User: The target is a cupin type-2 domain-containing protein from Enterococcus: MTDKDYEKIDEHTARKVLAYGEQLMVVAIAFNGSPETLELHDHPHEQITYVQEGSFEYVIEETTQILHAGESIYVRPHARHGARCISGKGHLIDAFSPIREDYLTKGE

The starting design is a 63-residue minibinder: MIDPEDQEFFARAFRSLGAPPDFLSTHGTFSAMSPQERAAVVEAMKMYAEWEARREAAEEEEQ

Co-folded model of the target and the binder:
């Protein structure tokens, strides 16, 4: 996999939009290393996350789950959520509906 | 910029799973999809992960 396809988000994560149309977007997220803290976010978009590689501490609101490769989880609109890679290296695939327009261009 | 191979992969994957031709542009949310449509989203992601792993293995052999 080429690193030039991924956009760096922070020290430990990078993101690549894989596919999208008018309503559905699929995004890959690569994790390298683990931050000390898990950051939570929310957005109006519904999300399904699939663990492509590694293991993750996945938090949605007041619940925490450990997800392994091959498992998936649904995140409802506006739910606070976040993932922390606990395997040192990992990959997630996120599907969003509606699309994350903020992921499509920044300076291009 | 989206890699055309990735975009084409998902179009092909959804088609093979019986999704409508414009599934990436259908209206609705995941909660409004049928159980079969939601399963197709997850299965396409799994198919991509497997395809990506094979592609990476092939690139390593070229070293």
């Amino acid at each position: 996999m080429t690193d030039k396809d991924y956009e760096k988000i922070d020290e430990h994560t990078a993101r690549k939009v894989l596919a999208y149309g008018e309503q559905l977007m699929v995004v890959a997220i690569a994790f390298n290393g683990s931050p000390e803290t898990l950051e939570l976010h929310d957005h109006p978009h519904e999300q399904i996350t699939y663990v492509q590689e590694g293991s993750f501490e996945y938090v949605i609101e007041e619940t925490t789950q450990i997800l392994h490769a091959g498992e998936s989880i649904y995140v409802r609109p506006h739910a606070r959520h976040g993932a922390r890679c606990i395997s040192g290296k990992g990959h997630l695939i996120d599907a969003f509906s509606p699309i994350r327009e903020d992921y499509l261009t920044k300076g291009e | 910029m989206i890699d055309p191979e990735d975009q084409e992969f998902f179009a092909r994957a959804f088609r093979s799973l019986g999704a409508p031709p414009d599934f990436l542009s259908t209206h609705g949310t995941f909660s409004a999809m049928s159980p079969q449509e939601r399963a197709a989203v997850v299965e396409a992601m799994k198919m991509y992960a497997e395809w990506e792993a094979r592609r990476e293995a092939a690139e390593e052999e070229e070293q």

How does it sit on the target?

Advisor: The binder's first helix lies against a target strand, with F10 packing on target L18, A19 and V26, and D6 forming a salt bridge to target K16. In the following loop, binder L24 makes backbone hydrogen bonds with target E22, Q23 and L24, while F30 nestles among target residues including I48, A95 and F96. The second helix sets M45 against target I48, Y50, I93 and A95.

Structures and outcomes here are computed, not measured, with each substitution judged by its predicted interface.

User: What does S25N do in the binder?

Advisor: It scores about level with the start. Either loop residue touches target E22 and hydrogen bonds to its backbone, so asparagine seems to add nothing. The start remains the working design.

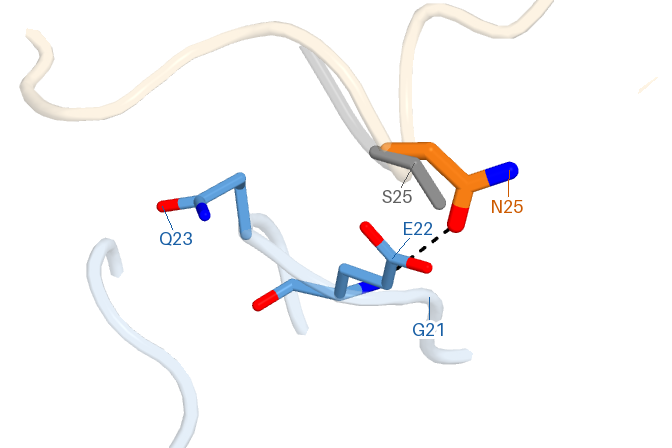
S25N near target G21, E22 and Q23, with the old side chain gray, the new one orange and target residues blue. In every panel, a dashed line is a polar contact in that particular model; the text counts only contacts that most of the models share.

User: And Q7Y+T26Y?

Advisor: Predicted affinity is essentially unchanged, and the pair is dropped. In the first helix, Y7 still touches target A19 but lacks glutamine's hydrogen bonds to the backbone of target L18 and Y20. Binder I2 loses target A19, and loop position 26 only grazes target Q23 either way. The contacts don't explain why these losses cost so little.

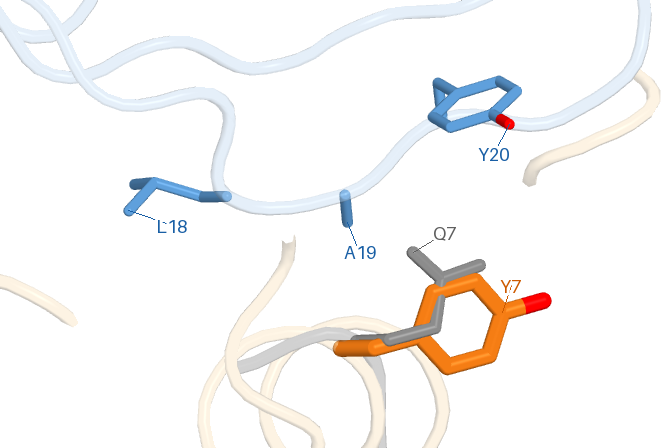
Q7Y beside target L18, A19 and Y20.

User: How about E52Y+E56Q in the second helix?

Advisor: This mutant scores on a par with the working design, which stays. E52 only brushes target Q52, whereas Y52 rests on target M1 and hydrogen bonds to its backbone. Position 56 hardly reaches target M1 in either form. A contact with a possibly mobile chain end may be worth little.

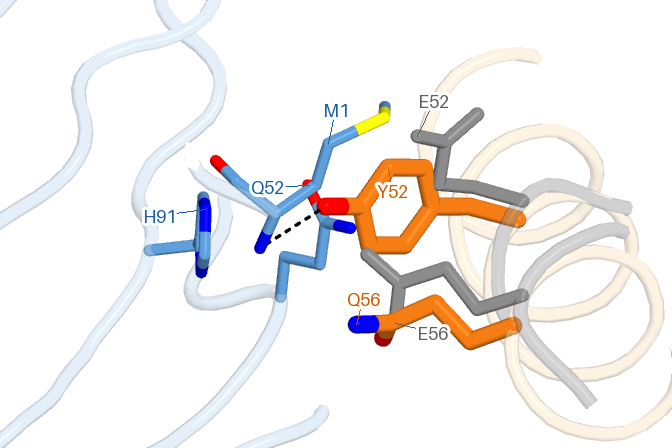
E52Y+E56Q with target M1, Q52 and H91.

User: What happens with L24M in the binder's loop?

Advisor: Predicted affinity increases, and L24M enters the working design. Methionine keeps the backbone hydrogen bonds and the packing against target Y20 and L24, and also reaches target A19, which binder I2 stops touching. Its longer, unbranched side chain probably fits this nonpolar patch more closely.

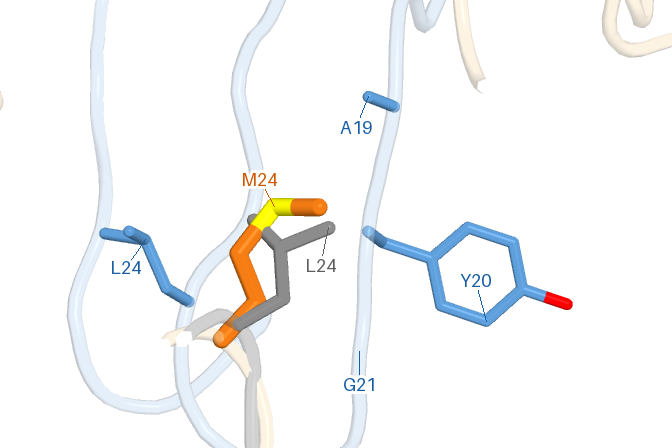
L24M among target A19, Y20, G21 and L24.

User: What about M45W?

Advisor: It scores far below the working design, so M45 stays. Tryptophan meets the same target strand residues, I48, Y50, I93 and A95. Elsewhere, binder S31 loses a hydrogen bond to target E46, while E56 gains contact with target T2. The bulky, rigid ring may shift how the second helix sits, disturbing the rest of the interface.

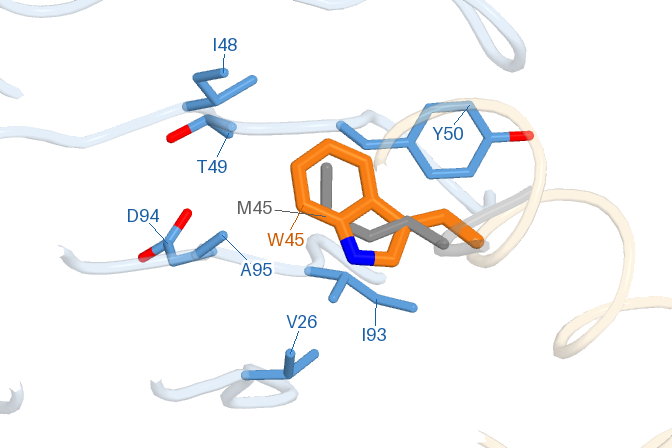
M45W with target residues including I48, Y50, I93 and A95.

User: How does F10Y+M24L fare?

Advisor: The pair is predicted to bind worse and is discarded. Y10 retains phenylalanine's partners, but position 24 loses target A19 and binder M45 loses target A95. Returning to leucine undoes the earlier gain, which could account for the decline, so the effect of tyrosine's hydroxyl remains unclear.

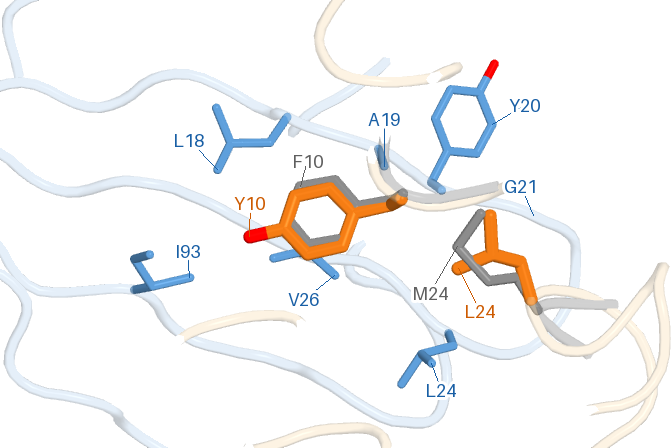
F10Y+M24L with target residues including L18, A19, Y20, L24 and V26.

User: And I2V, near the binder's N terminus?

Advisor: There is no appreciable change in predicted affinity. Valine covers target V17 and Y20 as isoleucine does, suggesting that the smaller branched side chain suffices. The working design keeps I2.

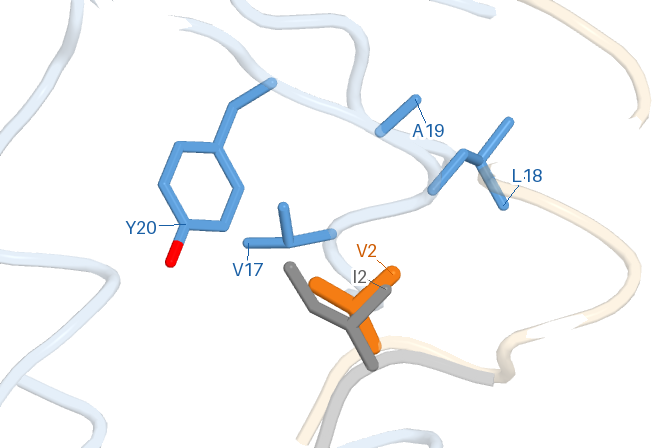
I2V alongside target V17, L18, A19 and Y20.

User: What does S25N do with M24 present?

Advisor: It scores about the same as the working design and is not adopted. Asparagine again reproduces serine's packing on target E22 and the hydrogen bond to that residue's backbone.

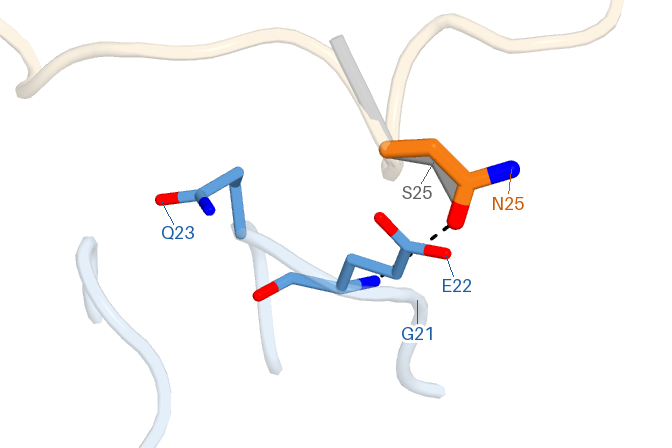
S25N next to target G21, E22 and Q23.

User: What is the result of F10D?

Advisor: Predicted affinity decreases sharply, and F10 is retained. The mutant cannot be placed reliably on the target, so there are no new contacts to interpret. Phenylalanine covers target L18, A19 and V26, and a short, charged aspartate would probably leave that nonpolar surface unfilled while being costly to bury.

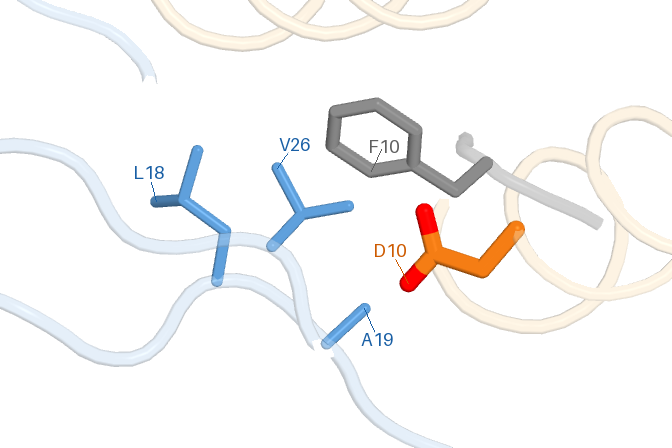
F10D with target L18, A19 and V26.

User: How about A58E?

Advisor: The mutant is predicted to bind about equally well. This second-helix position makes no lasting contact with the target as alanine or glutamate, which likely explains its tolerance of a charge. A58 stays.

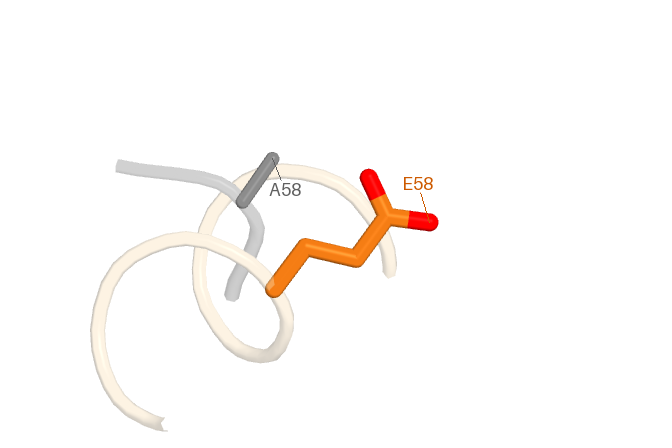
A58E, with no target residue close enough to draw.

User: And F23I?

Advisor: It scores roughly even with the working design, which keeps F23. Phenylalanine leans on target L24 from the binder's loop, while isoleucine only skims it, and binder S25 loses its hydrogen bond to target E22. The aromatic ring appears dispensable here.

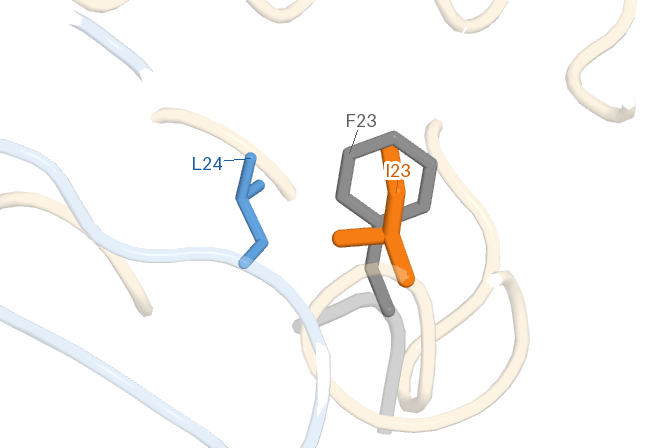
F23I beside target L24.

User: What comes of S25N+T29S?

Advisor: This mutant scores above the working design and replaces it. N25 preserves the contacts with target E22. T29 rests against target E46, whereas S29 makes a backbone hydrogen bond to target S97, and another backbone bond to that residue passes from binder G28 to H27.

Since S25N alone makes no difference on the same background, T29S seems to be the deciding change, though it may need N25. Removing threonine's methyl group could let the loop settle more comfortably.

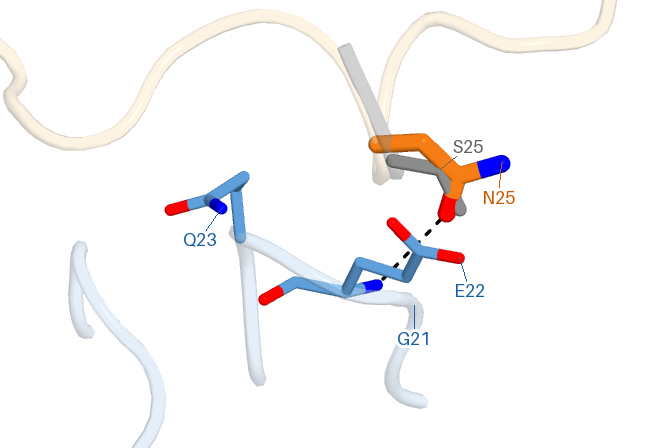
S25N with target G21, E22 and Q23.

User: What does Y48F do?

Advisor: Predicted affinity holds steady. Both rings reach from the second helix to target L18, so the hydroxyl appears to contribute little. Y48 remains in the working design.

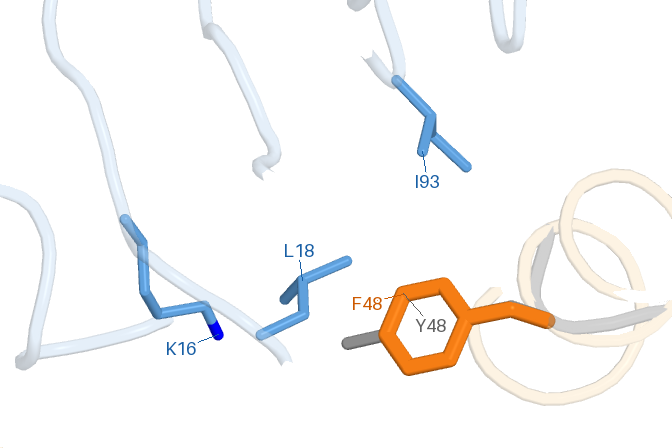
Y48F near target K16, L18 and I93.

User: How does M24R compare?

Advisor: It is predicted to bind far worse, and M24 stays. Arginine touches target E22 but gives up the packing on target A19, Y20 and L24, along with the backbone hydrogen bonds. Binder N25 loses target E22, and F23 now meets target A19, Y20 and G21. The loop seems to rearrange to keep the charge out of the nonpolar patch.

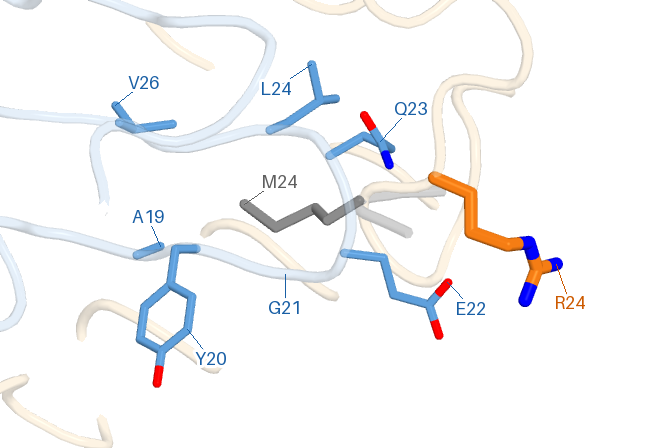
M24R with target residues including A19, Y20, E22 and L24.

User: And E56D?

Advisor: It scores much like the working design and is not carried forward. Aspartate maintains the packing and hydrogen bond that E56 now makes with target M1, and adds contact with target T2. Binder E52 also gains a hydrogen bond to target Q52. Again, extra contacts near the target's N terminus bring no evident benefit.

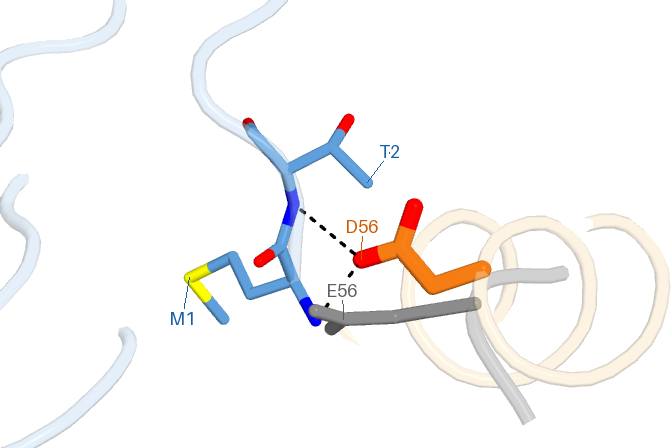
E56D beside target M1 and T2.

User: What about F10Q?

Advisor: There is a large decrease in predicted affinity, so F10 stays. Glutamine loses the packing on target L18 and V26 and only grazes target A19 and Y20. The binder shifts: D6 loses its salt bridge to target K16 and I2 leaves target V17, while F30 and M45 pick up new neighbors. Because a neutral polar residue also fares badly, aspartate's charge is probably not the whole problem; the position seems to need hydrophobic bulk.

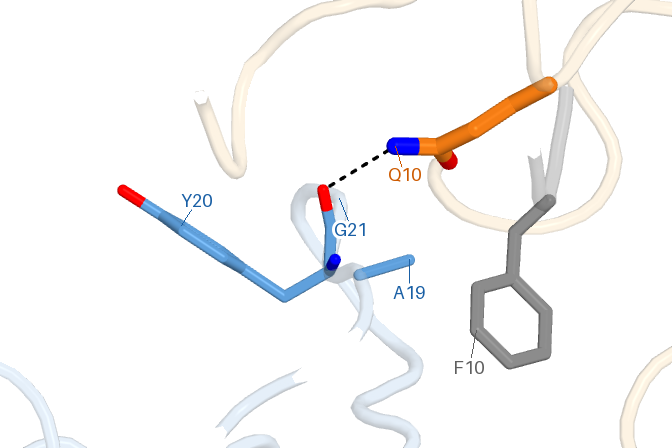
F10Q near target A19, Y20 and G21, with the old binder laid onto the new pose.

User: What happens with F23N+E52K?

Advisor: The pair scores far below the working design and is set aside. Binder position 23 loses target L24, position 52 loses target M1, and neither finds a stable new partner. Binder H27 and S29 also lose their backbone bonds to target S97, with S29 bonding to target E46 instead. A polar residue at 23 might unsettle the loop, or the charge reversal might be unfavorable, but this mutant cannot separate the two.

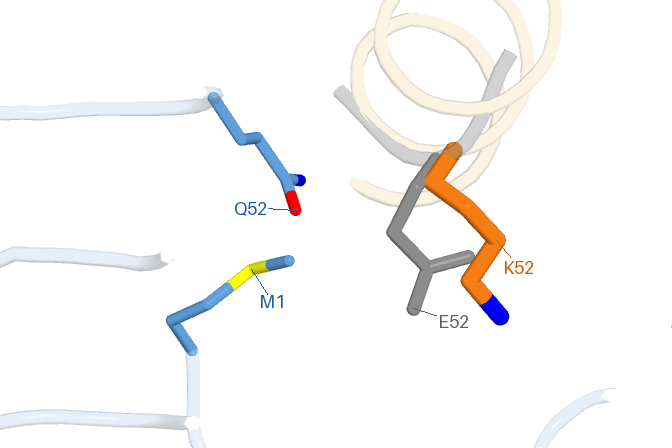
E52K with target M1 and Q52.

User: And M24Y?

Advisor: Predicted affinity decreases, so methionine is kept. Tyrosine preserves the backbone hydrogen bonds and the packing on target A19, Y20 and L24, even adding target G21. Those contacts don't explain the decline, though a rigid ring may fit less easily than a flexible chain.

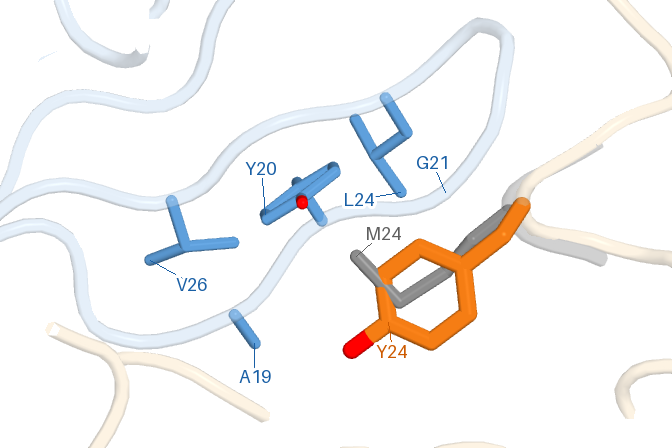
M24Y among target A19, Y20, G21, L24 and V26.

User: Which design comes out best overall?

Advisor: The one carrying L24M+S25N+T29S, which is predicted to bind far better than the start and has a confidently modelled interface: MIDPEDQEFFARAFRSLGAPPDFMNTHGSFSAMSPQERAAVVEAMKMYAEWEARREAAEEEEQ

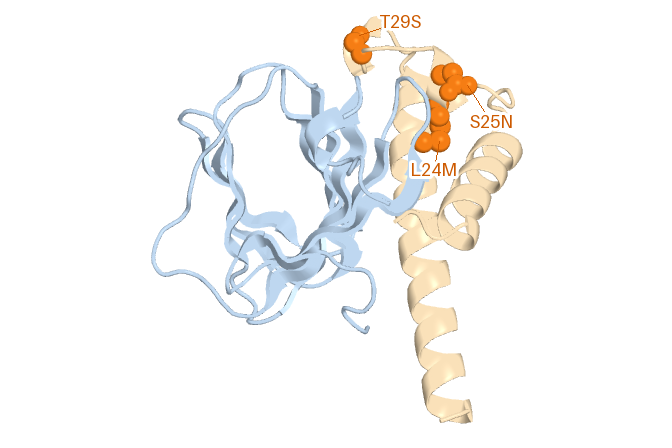
The whole final complex, with the target pale blue, the binder pale orange and side chains that differ from the start as orange spheres.

User: What does this target want from a binder?

Advisor: The predictions favor well-fitted hydrophobic side chains at three binder positions: phenylalanine at 10 against target L18, A19 and V26; methionine at 24 against target A19, Y20 and L24; and methionine at 45 against target I48, Y50, I93 and A95. They also favor a loop that hydrogen bonds to the backbone of target E22 through L24 and to target S97, with a small serine at 29 alongside N25. Binder F30 packs extensively and D6 supplies a salt bridge, but no mutant tests either.

The substitutions to avoid, by these predictions, are aspartate or glutamine at 10, arginine or tyrosine at 24, tryptophan at 45, and the F23N+E52K pair. Conservative changes at binder positions 2, 48 and 56 matter little, so the fit on the target's nonpolar patches appears more important than extra contacts at the edge.